Mutations in a minibinder against a collagen alpha-1(XII) chain-like protein

The binder covers a largely hydrophobic surface formed by target strands, a neighbouring helix and the loops around them. The target is a collagen alpha-1(XII) chain-like protein from Clupeocephala, possibly a single domain of it. All structures and effects on binding reported here come from computation, not experiment.

Target sequence: CKTVVQADIVFLVDESWSVGQTSFSRVKDFISTIISSFQGMAFGTEGVRFGVTVFGDVPRMRIALTDYSSQEEVLRAVRDLPYVGGSRRMGDALQFLVDTVFSPVISRDHTPKIVVMITNGRSDDLVDAAAKAVADNGISLFAV

Starting sequence of the 70-residue minibinder: SSDDEMFIFAFIQIARAIVPNYTKKSPEELKPFVEKFFRAFEENGGDPDRIRRAAEELEALIERKAAEAQ

Computed backbone of the complex, before any changes:
Amino acid sequence: CKTVVQADIVFLVDESWSVGQTSFSRVKDFISTIISSFQGMAFGTEGVRFGVTVFGDVPRMRIALTDYSSQEEVLRAVRDLPYVGGSRRMGDALQFLVDTVFSPVISRDHTPKIVVMITNGRSDDLVDAAAKAVADNGISLFAV
Amino acid sequence: SSDDEMFIFAFIQIARAIVPNYTKKSPEELKPFVEKFFRAFEENGGDPDRIRRAAEELEALIERKAAEAQ
């Protein structure tokens, strides 16, 4: 019997050139370990959903919350994430969470919105307005 | 402050965001969730003392939320 817990969990991943391939691979391992810990939980529409958004020059939603309904599919998608590089435009990434990742079409009512941000440096753009927008939209954001 | 500390921190923050939403369900449904988190940490070589502290913090949160739901 699978445990049913609704949560939307997004990894917001710095893919700037300062990260480098070795560190980016370690980030993928970290994400995979987190997702693997949800073994035995329901995934998909009525359960946990995982997403991955990367940011550098332009934020990109590599795995949308709605893309997969099984743990195995999400883990495979994480393994296949490319490292592209770029600057570190964190403000754009934070606003993208509000506008696109947790858009009304994707969001579920009464479901925790959790973002684990993985970054190793300072933003190349202003973050204040976007950070406020994240907070105002009930997104629980944690940096690692 | 190794990868283990980052894993434990992330699990606690995720669990803390989830537990308030889930407190109106039985504690028996939450317990396997907590056990799976901390078992994964131990199996990946996590620091036993940090795992114990994290487990105590999360269990206290669950008990508080369950009492508020009564």

In the starting model, binder helix 1 lies across the target's strands and helix, while helix 2 meets target S37, F38 and M41. Mutations always refer to the binder. Each design is compared with the parent sequence, the best found up to that point.

1. Introducing P32R/K36E is predicted to raise binding. In helix 2, position 32 has no stable target contact with either residue. K36 grazes target T3, S37, Q39 and G40, whereas E36 grazes only T3. Elsewhere, binder K24 gains a hydrogen bond to target Q6, and K25 one to the backbone of target V4. Replacing a helical proline may steady the binder, but neither mutation is tested alone. Both enter the parent sequence.

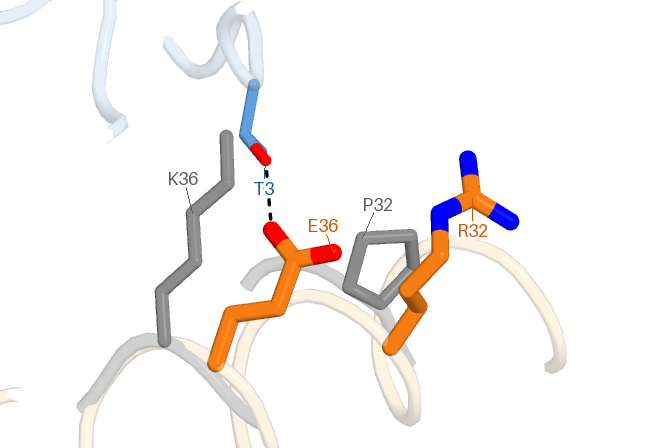
K36E and P32R near target T3, with the old binder laid onto the new pose; old side chains are gray, new ones orange and target residues blue. The close-ups each come from a single predicted structure, whose polar contacts are dashed; the text goes by what most predictions agree on, which may be fewer bonds.

2. The F9P/Q13K/N44R variant is computed to bind far worse than the parent sequence. No reliable pose emerges. In the parent, F9 and Q13 of helix 1 rest on target V144 and F142, respectively, and N44 of helix 2 hydrogen-bonds to target S37. Proline removes an aromatic ring and a backbone hydrogen-bond donor, so disruption of helix 1 is a plausible cause. The variant is dropped.

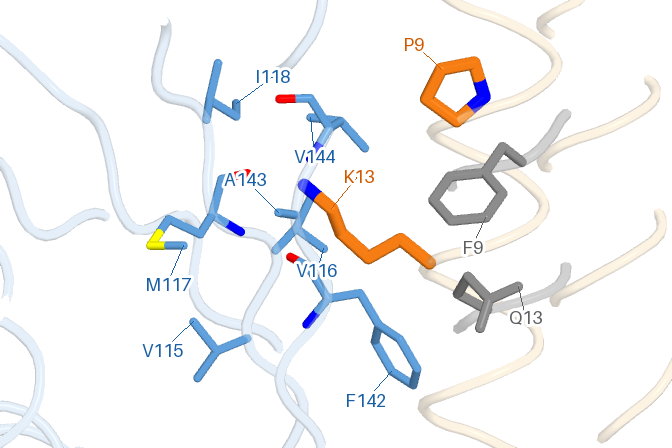
F9P and Q13K laid onto the earlier design's pose, near target V115 to I118 and F142 to V144.

3. For M6L/N21R, predicted affinity is diminished. In helix 1, M6 touches target F30 and V144, but L6 reaches only V144. R21 contacts target H110 and P112 and bonds to the H110 backbone, where N21 has no lasting contact. However, binder F7 leaves target F30 for I34 and S37, F11 loses I34, and K24 loses its bond to Q6. These shifts may outweigh the new arginine contacts. The parent sequence stands.

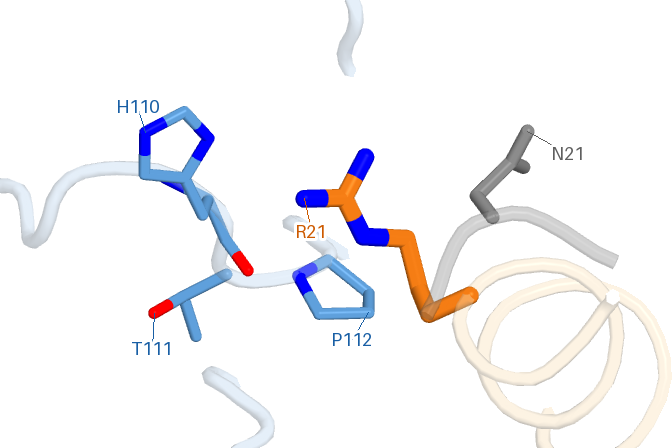
N21R beside target H110, T111 and P112.

4. Introducing F7L/K25Q/N44R is expected to strengthen binding. L7 keeps the phenylalanine's contacts with target F30 and T33 and adds I34, suggesting that leucine fits well against the target helix. In the binder loop, Q25 retains the bond to the backbone of target V4. R44 trades the asparagine's bond to target S37 for packing against T33. The gain belongs to the set, and all three are carried forward.

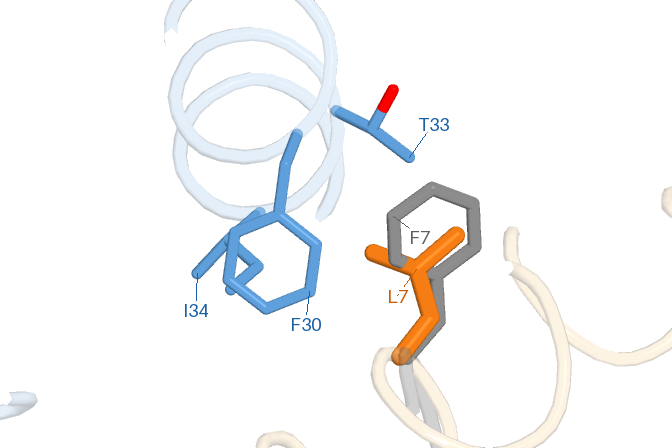
F7L against target F30, T33 and I34.

5. The Q25W/F37R variant is judged far worse in modelled binding. W25 keeps the backbone bond to target V4 and adds contact with V5. In helix 2, F37 lies against target F38 and M41. R37 gives up both, instead touching S37 and bonding to the backbones of S37 and Q39, while binder F11 moves from target I34 and S37 to F38. Replacing an aromatic ring with a charge at this hydrophobic patch probably costs more than the new bonds return. Neither mutation is kept.

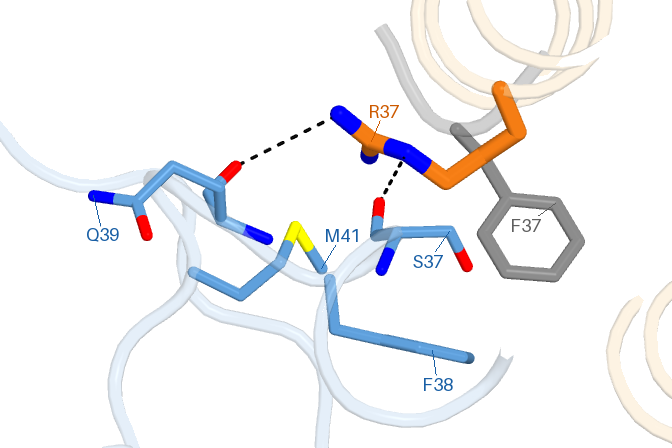
F37R among target S37, F38, Q39 and M41.

6. With D4K/I14T/R44K, predicted affinity falls sharply. The complex cannot be modelled with confidence. In the parent, D4 has no persistent target contact, R44 rests on target T33, and I14 of helix 1 sits against target I114, V116 and F142. A smaller, polar threonine in that hydrophobic site is the likeliest cause, though it is not isolated. The parent sequence is retained.

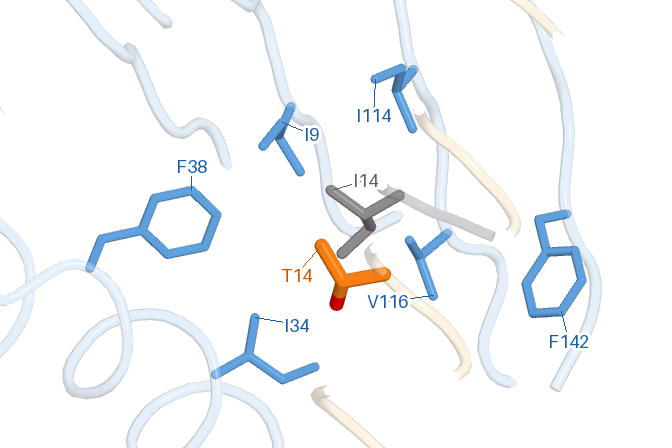
I14T amid target I9, I34, F38, I114, V116 and F142.

7. Introducing F9L/A17P is predicted to lower binding. L9 loses the contacts that F9 makes with target F142 and V144. P17 adds target S140 and F142 to the alanine's contact with I114, but proline may distort helix 1. Binder Y22 also loses target V5 and Q6, and F37 loses M41. Either mutation could be responsible, and both are discarded.

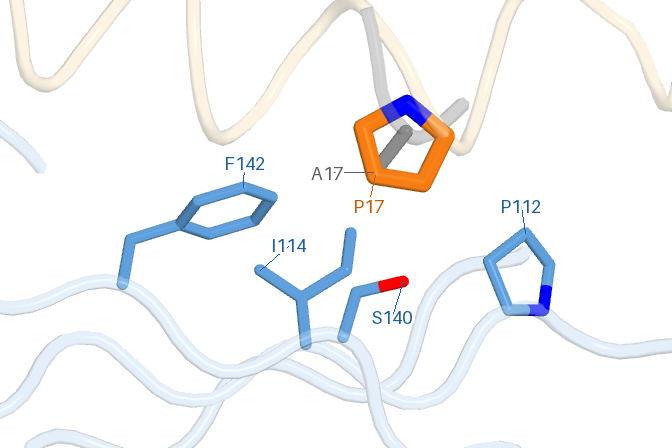
A17P near target P112, I114, S140 and F142.

8. The I14V/Y22L variant is computed to bind worse than the parent sequence. Valine, one carbon shorter, only brushes the hydrophobic site that isoleucine packs into. In the loop, L22 keeps target V5 but loses the tyrosine's contact with Q6, and binder F9 loses target F142. Together with design 6, this suggests that position 14 needs hydrophobic bulk, although neither design changes it alone. The pair is not adopted.

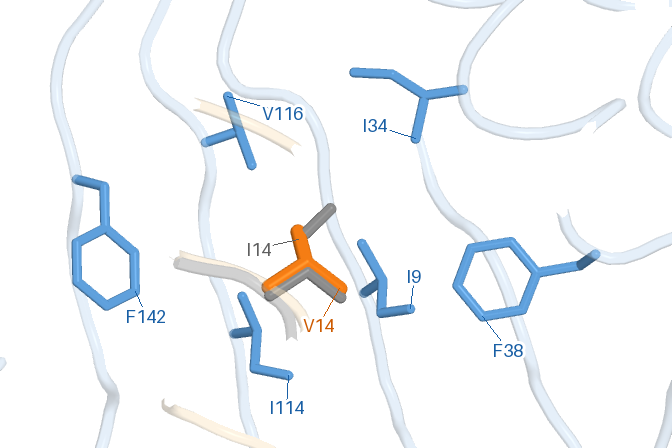
I14V amid target I9, I34, F38, I114, V116 and F142.

9. For P20E, predicted affinity improves. Neither residue at this helix 1 position holds a target contact, but binder K24 now rests against target H110. The effect appears indirect, perhaps because glutamate allows a more favorable backbone shape near the loop. P20E joins the parent sequence.

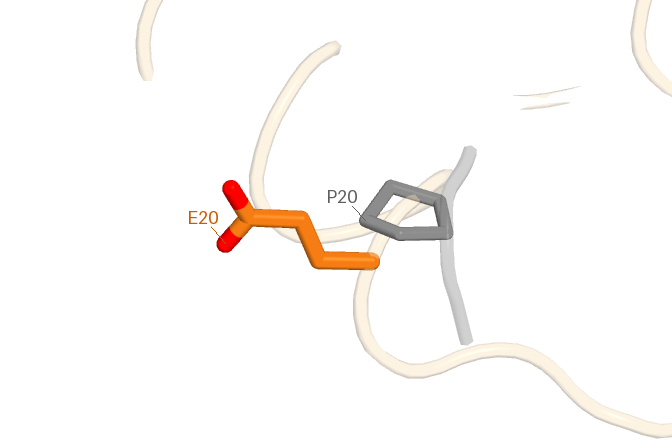
P20E, with no target residue close enough to be drawn.

10. Introducing E36Q/G46I is expected to raise binding. Q36 keeps the hydrogen bond to target T3 that E36 makes in the parent, adds one to the Q39 backbone and lies against M41. Unlike a carboxylate, its amide can donate hydrogen bonds, which may suit this target loop. Loop position 46 stays off the target with either residue, and binder L7 gains contact with target I34. Both mutations are carried forward, their separate effects unknown.

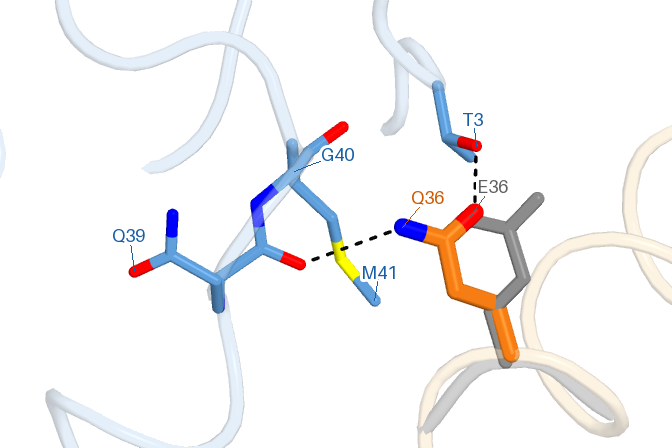
E36Q beside target T3, Q39, G40 and M41.

11. The D3E variant is judged equivalent to the parent sequence in modelled binding. Both acids form a salt bridge from helix 1 to target R26, so the extra length appears to be tolerated. Binder K24 loses its bond to target Q6 without evident cost. D3 stays.

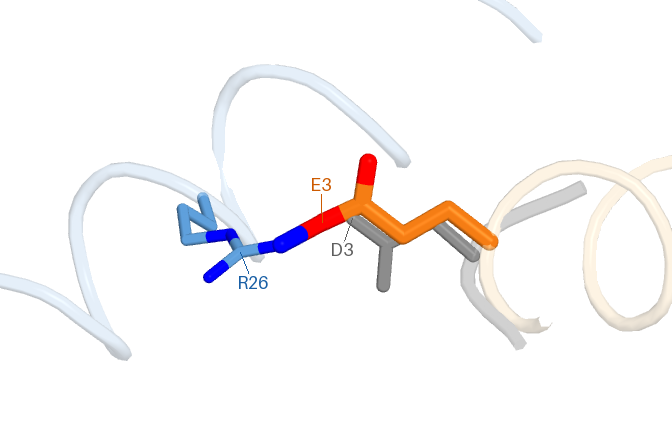
D3E next to target R26.

12. With D3Q/Q13R, predicted affinity is about the same. Neutral Q3 loses the salt bridge and only grazes target R26, while R13 rests on target F142 as glutamine does. The salt bridge may contribute little, unless R13 offsets its loss. The parent sequence is unchanged.

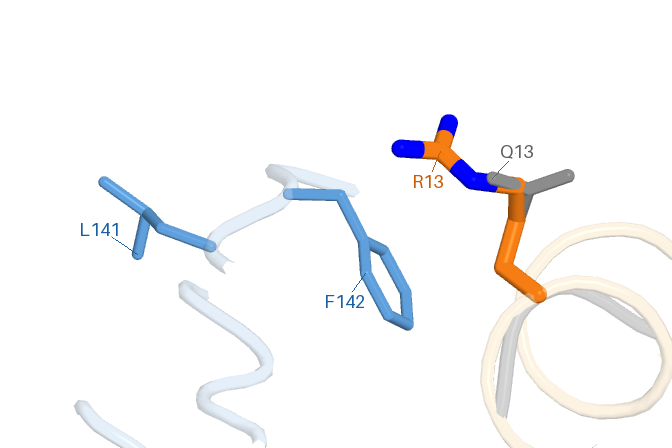
Q13R near target L141 and F142.

13. Introducing M6Y/F11M is predicted to leave binding about intact. Y6 only skims target F30 and V144, whereas M6 packs against V144. M11 takes over the phenylalanine's contact with target S37, and binder F33 gains target F38 as K24 loses its bond to Q6. These helix 1 positions seem to allow some variation among large side chains. Neither mutation is adopted.

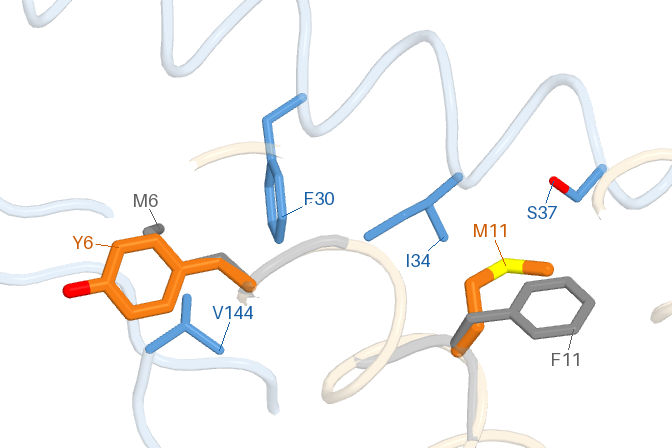
M6Y and F11M near target F30, I34, S37 and V144.

14. The Q13N/R44Y variant is computed to bind about as well as the parent sequence. N13 still touches target F142, and Y44 still touches target T33. Neither contact seems to depend on a particular length or charge. The parent sequence stands.

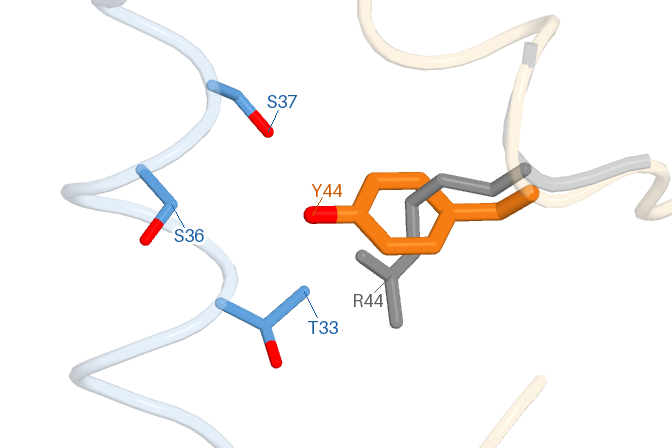
R44Y beside target T33, S36 and S37.

15. For N21R/F41V, predicted affinity improves. R21 keeps the asparagine's contact with target P112, and its long side chain adds hydrogen bonds to S140 and the G138 backbone. Position 41 in helix 2 only grazes target S37 with either residue. Binder F11, I14 and F33 gain target I34, I114 and F38, respectively, while L7 loses I34. N21R also occurs in the weaker design 3, where it bonds to target H110, so any benefit probably depends on the surrounding sequence. Both mutations are kept.

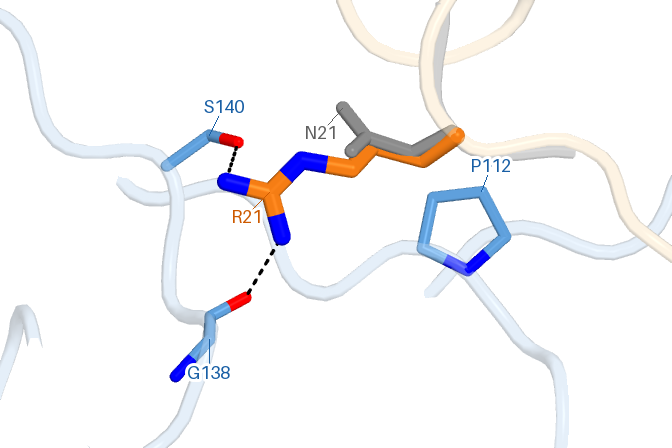
N21R with target P112, G138 and S140.

16. Introducing Q13I/A17E is expected to leave binding essentially unchanged. I13 maintains contact with target F142. E17 keeps target I114, reaches F142 and hydrogen-bonds to S140. Binder L7, A10 and I14 also gain contacts, but I18 loses target I114, T23 its bond to the H110 backbone, and F33 target F38. Gains and losses may cancel, and the parent sequence is retained.

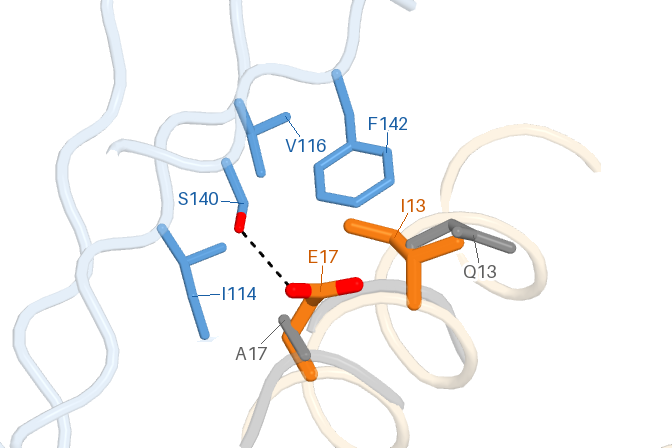
A17E and Q13I near target I114, V116, S140 and F142.

Design 15 is the best overall, carrying F7L/P20E/N21R/K25Q/P32R/K36Q/F41V/N44R/G46I relative to the start. It is predicted to bind far better than the starting design, and its interface is modelled with confidence.

Final sequence: SSDDEMLIFAFIQIARAIVERYTKQSPEELKRFVEQFFRAVEERGIDPDRIRRAAEELEALIERKAAEAQ

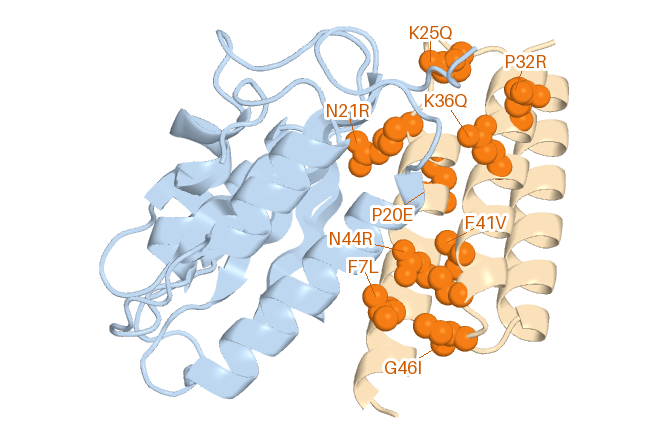
The final complex, with the target pale blue, the binder pale orange and side chains that differ from the start as orange spheres.

The predictions favor a binder with a hydrophobic face on two helices. On helix 1, this means isoleucine at 14 against target I114, V116 and F142, phenylalanine at 9 against F142 and V144, and leucine at 7 against F30 and T33. On helix 2, F33 and F37 cover target F38 and M41. Around this core, the models favor hydrogen-bonding side chains, with binder Q36 reaching target T3 and the Q39 and G40 backbones, and R21 reaching G138 and S140. Binder positions 3, 11, 13 and 44 appear more permissive. Designs with proline at 9 or 17, a smaller or polar residue at 14, or arginine at 37 all fare worse, so these changes are best avoided, although each is tested only alongside other mutations.